Scientist: How does a binder grip a surface where greasy helical side chains lie beside acidic and basic ones? It has to cover the hydrocarbon without stranding the charges. Our target is a bacterial response regulatory domain-containing protein, and the binder is a nanobody, with both chains numbered sequentially.

Target: MAKILIAEDEIDISFIVETVLVKTGYAVITAFDGETALAKALAEKPDLILLDIMMPKMDGFTVNSKLKENPETKDIKVLIMTAKGGMKGLFDLEKKYAVNGYMEKPFQVNMLLDKVKEVLEGKK

Starting nanobody: EVQLVESGGGLVQAGESLRLSCAASGSISDILLMGWYRQPPGKQREGVAAIVLGELARYAESVKGRFAISKANAKNTVYLQMNSLRPEDTAVYYCKVIGNFQSYWGQGTQVTVSS

Folding the sequences together gives this model.
Amino acid sequence: MAKILIAEDEIDISFIVETVLVKTGYAVITAFDGETALAKALAEKPDLILLDIMMPKMDGFTVNSKLKENPETKDIKVLIMTAKGGMKGLFDLEKKYAVNGYMEKPFQVNMLLDKVKEVLEGKK
Amino acid sequence: EVQLVESGGGLVQAGESLRLSCAASGSISDILLMGWYRQPPGKQREGVAAIVLGELARYAESVKGRFAISKANAKNTVYLQMNSLRPEDTAVYYCKVIGNFQSYWGQGTQVTVSS
């Protein structure tokens, strides 16, 4: 059973994502800011982090960079989920910090589920 | 463009009832949440009740058994029936909708409960 960390500061969106992923059969961990997300990624070693860019305390760019710089977390798959458009290229500037997937809001629930499965299976 | 308009607020005595409504205008698809938040005087905005993923009604513990959330069969309208109102329920009540993982908020309607 894959374990997914949701790093999202909006509680209602986090709850909806959690509900959908749990119903699909994933184990889920939540964090509501970037510092907590980083700490839980290290402690829980999830298979995938669903990462919002715009979070308090530490933004998603910084979280991703720190994950990639730490040997204990560098292999955690990262799927970006954000309302802020045009940010994909920033993750592709250096291969070390490349993410495994990128979704801009708005998107449908089936698109979220398909993308999570795609990233966990290692495609791309 | 999406707009949410709350109505039904007002001044009532403790023990009385009010029914809030929220109508969404504009094009919203894939509604994931319709619900109500409130901001009491001098306090942070807090959740009151929501319908999540079309069917899961959830309530704050402080309103459970007194408030009931429902939606109209014509989508994009959500109601909050508020019974047995207390002075502590005094707040600005905001409608919230999440569609395709984007959040939309109403401008709020005042509910005042006098003792």
């Amino acid at each position: 059973m894959a374990k997914i960390l949701i790093a999202e500061d909006e509680i209602d969106i986090s709850f909806i994502v959690e509900t959908v992923l749990v119903k699909t059969g994933y184990a889920v961990i939540t964090a509501f800011d970037g510092e907590t997300a980083l700490a839980k990624a290290l402690a829980e070693k999830p298979d995938l982090i669903l990462l919002d860019i715009m979070m308090p305390k530490m933004d998603g760019f910084t979280v991703n960079s720190k994950l990639k710089e730490n040997p204990e977390t560098k292999d955690i798959k990262v799927l970006i989920m954000t309302a802020k458009g045009g940010m994909k290229g920033l993750f592709d500037l250096e291969k070390k910090y490349a993410v495994n997937g990128y979704m801009e809001k708005p998107f449908q629930v089936n698109m979220l589920l398909d993308k999570v499965k795609e990233v966990l299976e290692g495609k791309k | 463009e999406v707009q949410l308009v709350e109505s039904g607020g007002g001044l009532v005595q403790a023990g009385e009832s009010l029914r809030l409504s929220c109508a969404a205008s504009g094009s919203i698809s894939d509604i994931l949440l319709m619900g109500w938040y409130r901001q009491p005087p001098g306090k942070q905005r807090e959740g009151v009740a929501a319908i999540v993923l079309g069917e899961l009604a959830r309530y704050a513990e402080s309103v459970k058994g007194r408030f009931a959330i429902s939606k109209a069969n014509a989508k994009n309208t959500v109601y909050l029936q508020m019974n047995s109102l207390r002075p502590e329920d005094t707040a600005v009540y905001y409608c919230k909708v999440i569609g395709n993982f984007q959040s939309y908020w109403g401008q709020g309607t005042q509910v005042t409960v006098s003792s």

Colleague: Every structure and binding effect here is a computed prediction, with no laboratory measurement behind it. We compare each candidate with the baseline, the best design so far.

Scientist: Begin with L53A/F101W. The binder's L53, in CDR2, rests on target T19 and V20, while F101, in CDR3, nestles among target I16, V17, K105, F107, V109 and L112.

Colleague: Predicted binding is much weaker, with no reliable pose. Alanine may lose contact or tryptophan may crowd the pocket, but the effects can't be separated.

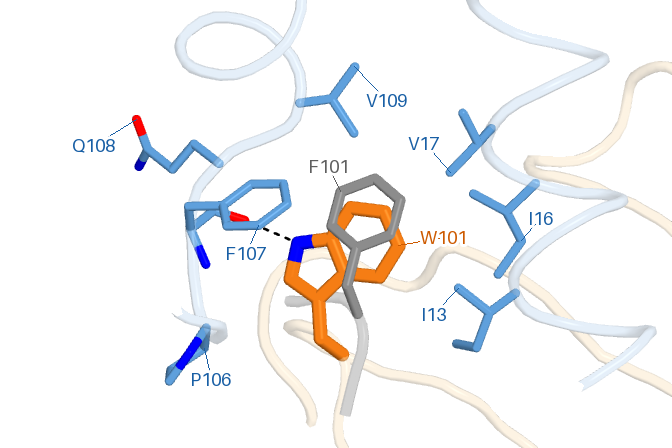
F101W near target I16, V17, F107 and V109, with the old side chain gray, the new one orange and target residues blue. In every panel, a dashed line is a polar contact in that particular model; the text follows the consensus of the predictions, so the two can differ.

Scientist: What about K96H/I98A/S103L in CDR3? K96 forms salt bridges with target E10 and D12, I98 touches target D12, I13 and I16, and S103 hydrogen-bonds to E10.

Colleague: That is computed to be highly unfavorable, and the placement is uncertain. It plausibly strips the acids of partners while shrinking a hydrophobic contact.

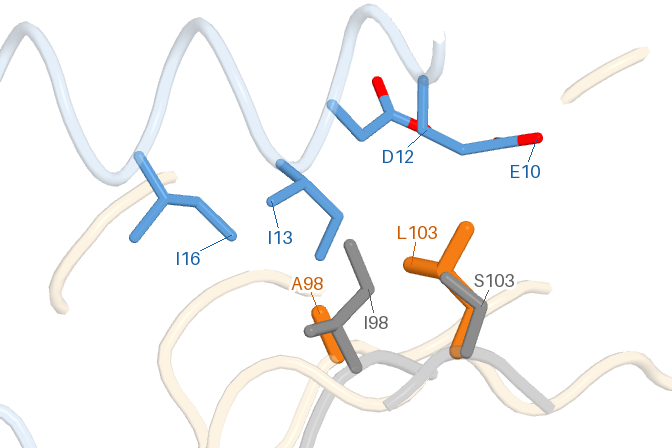
I98A and S103L beside target E10, D12, I13 and I16.

Scientist: L53F/I98V enlarges the residue on target T19 and V20 and trims the one on D12, I13 and I16.

Colleague: It is expected to reduce affinity. F53 adds target I16, but V98 keeps only I16, and binder D30 leaves target Q108. The lost packing may outweigh the gain.

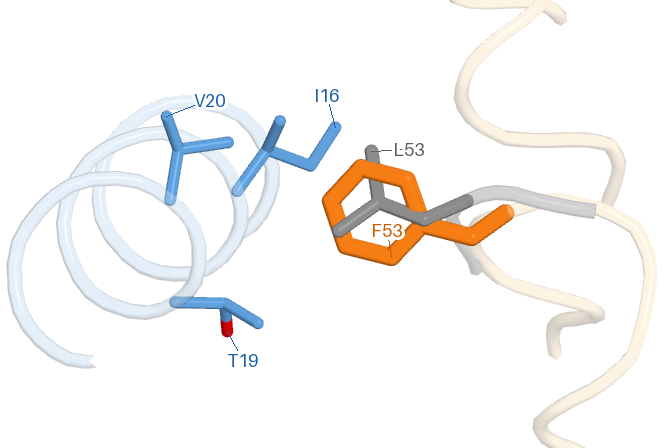
L53F against target I16, T19 and V20.

Scientist: And L53M/I98P, at those same two helix contacts?

Colleague: Predicted binding is far weaker, and no dependable complex emerges. Proline removes a backbone NH and could distort CDR3, though methionine may contribute.

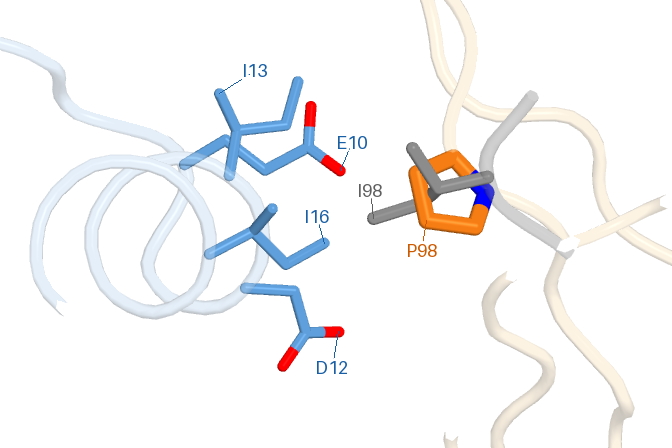
I98P, overlaid on the earlier design's pose, near target E10, D12, I13 and I16.

Scientist: Consider N100W/S103Y. In CDR3, N100 lies against target P106 and F107, with a backbone-to-backbone hydrogen bond to F107. S103 bonds to target E10.

Colleague: The pair is computed to be strongly unfavorable, leaving the pose unresolved. Two large rings may be hard to accommodate here.

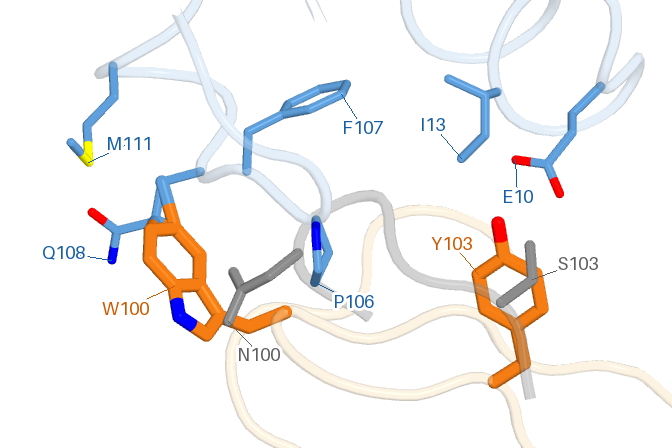
N100W and S103Y near target E10, P106, F107 and Q108.

Scientist: What does N100L do alone, against that P106 and F107 loop?

Colleague: It is expected to reduce affinity sharply in this baseline. Without a trustworthy pose, the contacts can't say why; leucine could in principle make the same backbone bond.

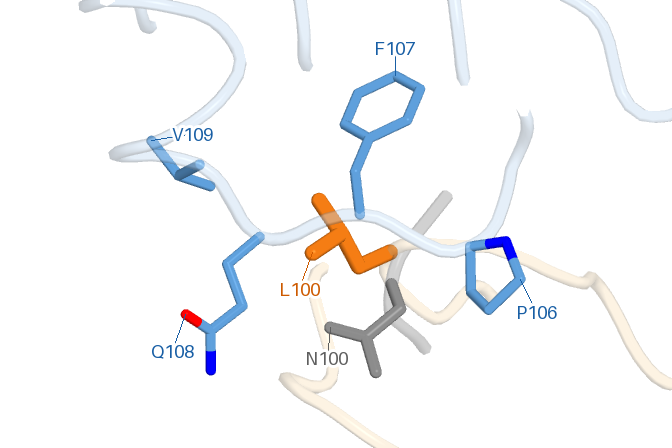
N100L, superimposed on the earlier design's pose, beside target P106, F107 and Q108.

Scientist: Take L32Q/R58M/S103Q. L32, in CDR1, touches target I16 and V109; R58, in CDR2, leans on target F15; S103 bonds to target E10.

Colleague: Predicted binding is weaker. M58 still meets F15, but Q32 loses V109, and Q103 touches E10 without the hydrogen bond. Either loss could matter.

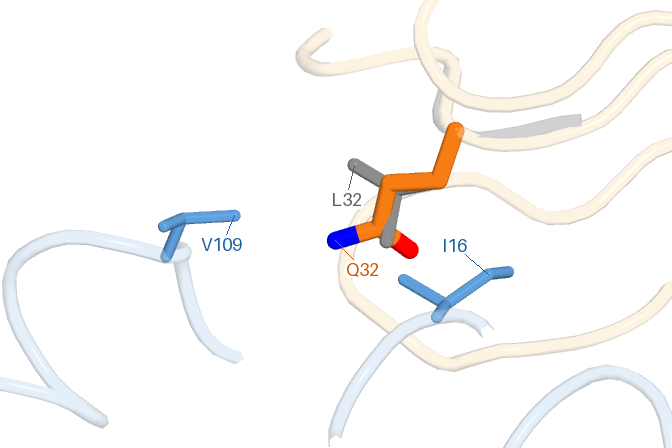
L32Q beside target I16 and V109.

Scientist: Suppose I98Y puts a ring where isoleucine meets target D12, I13 and I16.

Colleague: That single replacement is computed to be very unfavorable, with no convincing pose. I infer that this spot suits a compact aliphatic side chain.

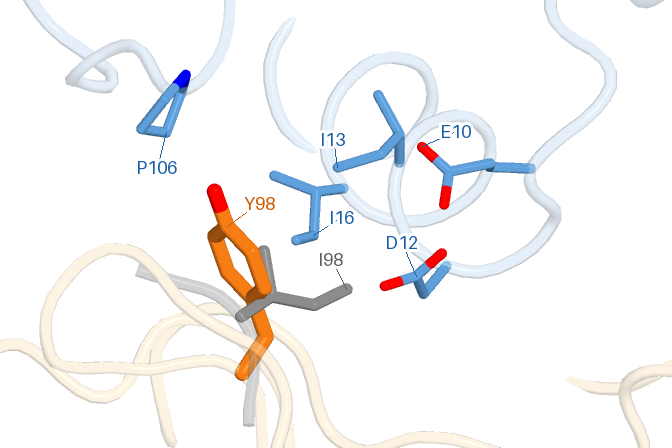
I98Y near target D12, I13, I16 and P106.

Scientist: Then A57L/R58K/I98K? A57, in CDR2, has no stable contact, R58 lies on target F15, and I98 on the target helix.

Colleague: Predicted binding is much weaker, and the arrangement is undetermined. Despite the acids nearby, lysine at 98 may bury its charge against target isoleucines, although the other replacements cloud that reading.

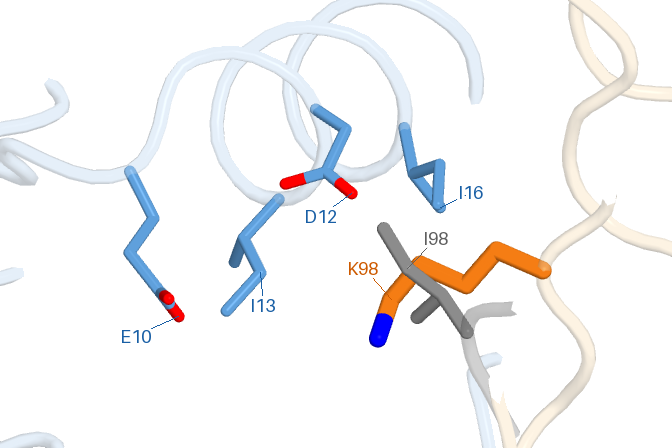
I98K among target E10, D12, I13 and I16.

Scientist: How about V52L/Q102Y? V52, in CDR2, contacts target F15, and Q102, in CDR3, only grazes target K105 and P106.

Colleague: Expect a large reduction in affinity. No pose is credible; added bulk at either position might be responsible.

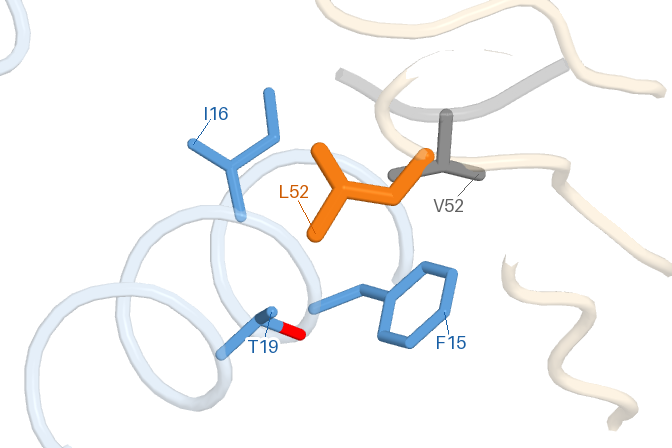
V52L near target F15, I16 and T19.

Scientist: And Q102I alone, at that glancing contact with K105 and P106?

Colleague: Predicted binding is stronger, so this becomes the baseline. I102 now packs against both residues, probably because its hydrocarbon suits the proline ring and the lysine's aliphatic stem.

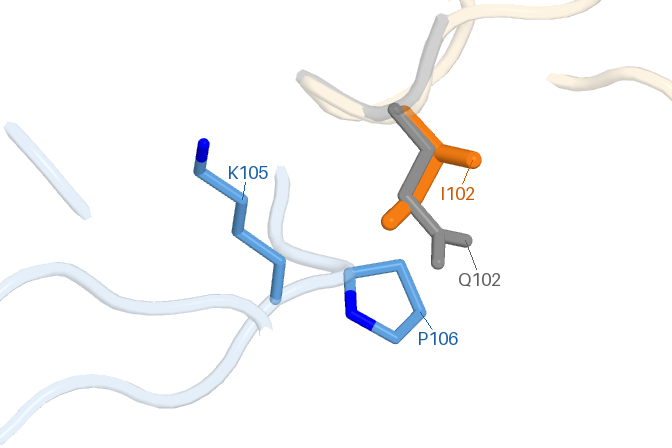
Q102I against target K105 and P106.

Scientist: What of L56I/G99R? L56, in CDR2, brushes target T19, and G99, in CDR3, makes no persistent contact.

Colleague: It is computed to be favorable, and both carry forward. I56 still just brushes T19, and R99 finds no steady partner. Binder D30 gains a hydrogen bond to target Q108, while binder F101 loses target L112. The contacts don't clearly explain the gain.

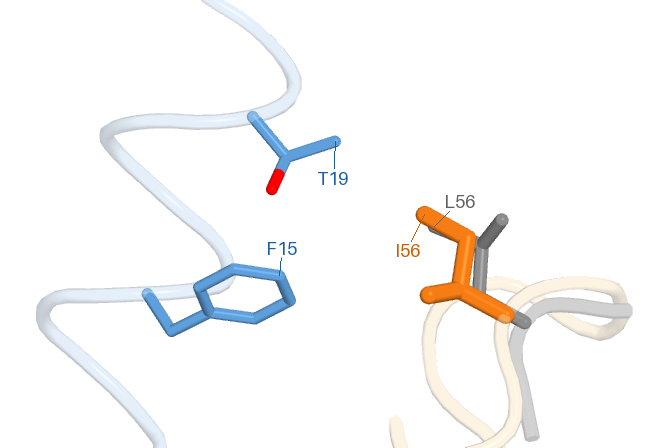
L56I near target F15 and T19.

Scientist: Now S29F/L33Y/N100L. In CDR1, S29 has no regular partner and L33 touches target D12 and I16. N100 has its packing and backbone bond on the target loop.

Colleague: The combination is expected to enhance affinity, and all three join the baseline. Y33 hydrogen-bonds to D12, plausibly a better match for an acid than leucine. L100 covers target P106, F107 and Q108 without the backbone bond, and F29 has no steady contact. Binder F101 regains target L112, while binder D30 loses packing on Q108 but keeps its hydrogen bond. No replacement earns sole credit, and N100L evidently depends on context.

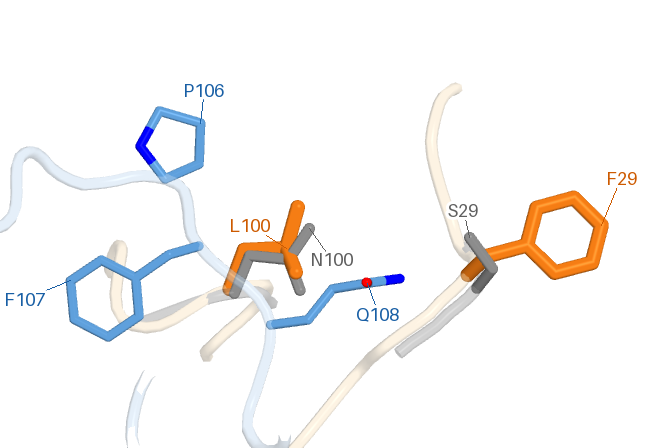
N100L and S29F, with target P106, F107 and Q108.

Scientist: Try L53E/I102T/S103K. L53 covers target T19 and V20, I102 covers target K105 and P106, and S103 bonds to target E10.

Colleague: Predicted binding is far weaker. E53 forms a salt bridge with target K23, and K103 with E10, but binder K96 loses its own bridge to E10. T102 scarcely reaches P106, and binder F101 loses target L112. The new ion pairs, and extra helix contacts from binder Y33 and V52, apparently can't repay those losses.

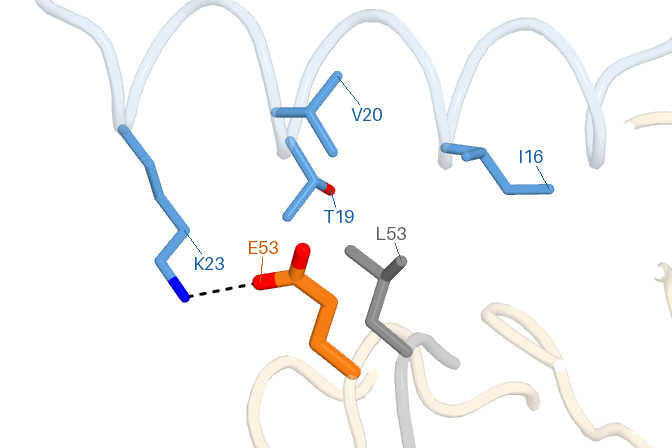
L53E near target T19, V20 and K23.

Scientist: What if L100A shortens the side chain lying across target P106, F107 and Q108?

Colleague: Predicted binding is essentially unchanged, so the baseline keeps leucine. A100 touches only P106, and binder L53 picks up target I16. Leucine's wider contact seems dispensable here.

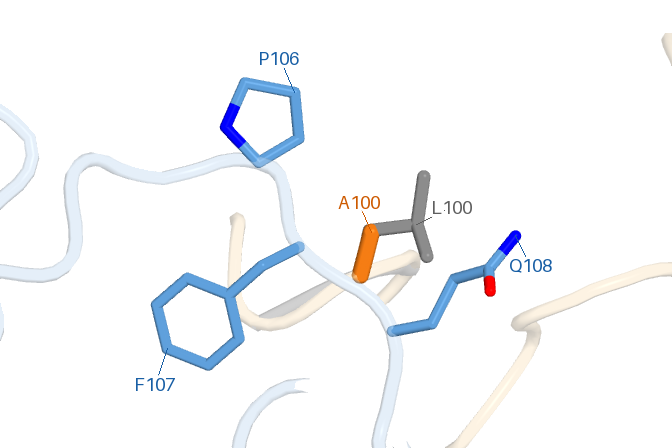
L100A beside target P106, F107 and Q108.

Scientist: And I98V/S103D, where I98 meets target D12, I13 and I16, and S103 bonds to E10?

Colleague: That is computed to be unfavorable. V98 keeps I13 and I16 but loses D12, and binder F101 adds I13. D103 places a negative charge beside E10, so repulsion probably contributes.

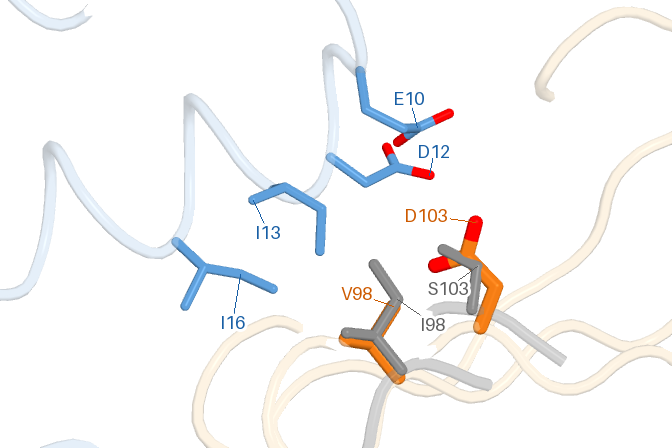
I98V and S103D near target E10, D12, I13 and I16.

Scientist: Consider Y33P/L100F/F101S. Y33 bonds to target D12, L100 lies on the target loop, and F101 fills its pocket, with a backbone hydrogen bond to target K105.

Colleague: It is expected to reduce affinity greatly, and no reliable pose remains. Serine would leave the pocket largely empty, and proline can't replace tyrosine's hydrogen bond; either could be costly.

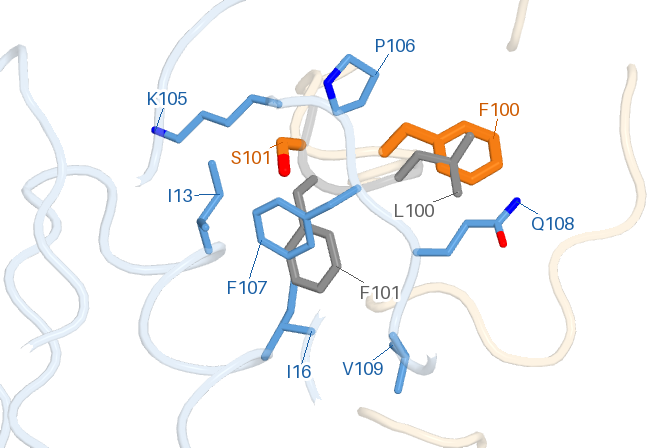
F101S and L100F near target I16, P106, F107 and V109.

Scientist: What about D30L/R58P/F101Y? D30, in CDR1, bonds to target Q108, R58 rests on target F15, and F101 occupies the pocket.

Colleague: Predicted binding is much weaker. L30 merely touches Q108, and P58 leaves F15. Y101 keeps target I16, V17, K105 and F107 but loses V109, L112 and the backbone bond. Binder L32 also loses V109, and binder L53 trades target V20 for I16. The hydroxyl may fit the greasy pocket poorly, though it isn't tested alone.

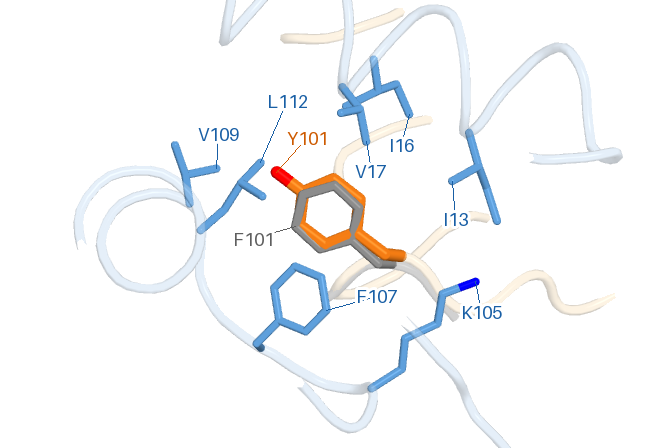
F101Y among target I16, V17, F107, V109 and L112.

Scientist: And L32W/Y33P/F101I? L32 touches target I16 and V109, Y33 bonds to target D12, and F101 sits in the pocket.

Colleague: This is computed to be strongly unfavorable, with no dependable placement. Crowding at 32, a lost hydrogen bond and an underfilled pocket are all possible causes.

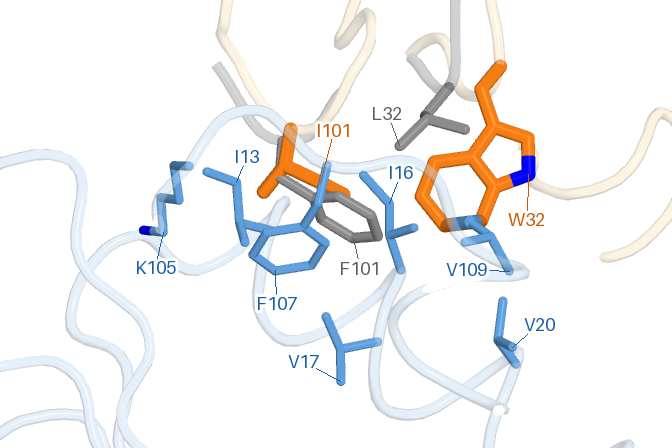
F101I and L32W near target I16, V17, F107 and V109.

Scientist: Which design comes out best overall?

Colleague: The one carrying S29F/L33Y/L56I/G99R/N100L/Q102I. Its predicted binding is far stronger than the starting design's, and its interface is modelled with confidence.

Final nanobody: EVQLVESGGGLVQAGESLRLSCAASGSIFDILYMGWYRQPPGKQREGVAAIVLGEIARYAESVKGRFAISKANAKNTVYLQMNSLRPEDTAVYYCKVIRLFISYWGQGTQVTVSS

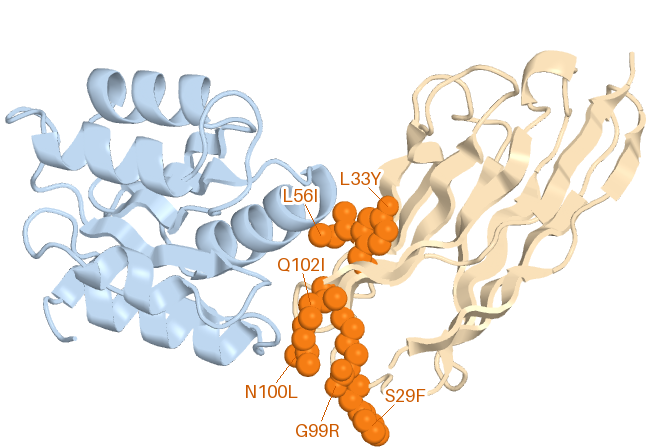
The whole final complex, with the target pale blue, the binder pale orange and side chains that differ from the start as orange spheres.

Scientist: So what does this target want from a binder?

Colleague: The predictions favor a hydrophobic center: binder F101 in the pocket around target I16, V17, F107 and V109, I98 against the helix, and I102 on target K105 and P106. Binder L32, V52, L53 and R58 extend the packing. Around that, they favor polar partners: binder K96, Y33, framework Y37 and S103 for target E10 and D12, binder D30 for target Q108, and binder E55 for target K23. Position 100 takes leucine or alanine in the final background.

They argue against tyrosine at 98 and, less directly because the replacements come in groups, against changing F101, putting proline at contact positions, placing an acid beside target E10, or giving up hydrophobic packing for new salt bridges.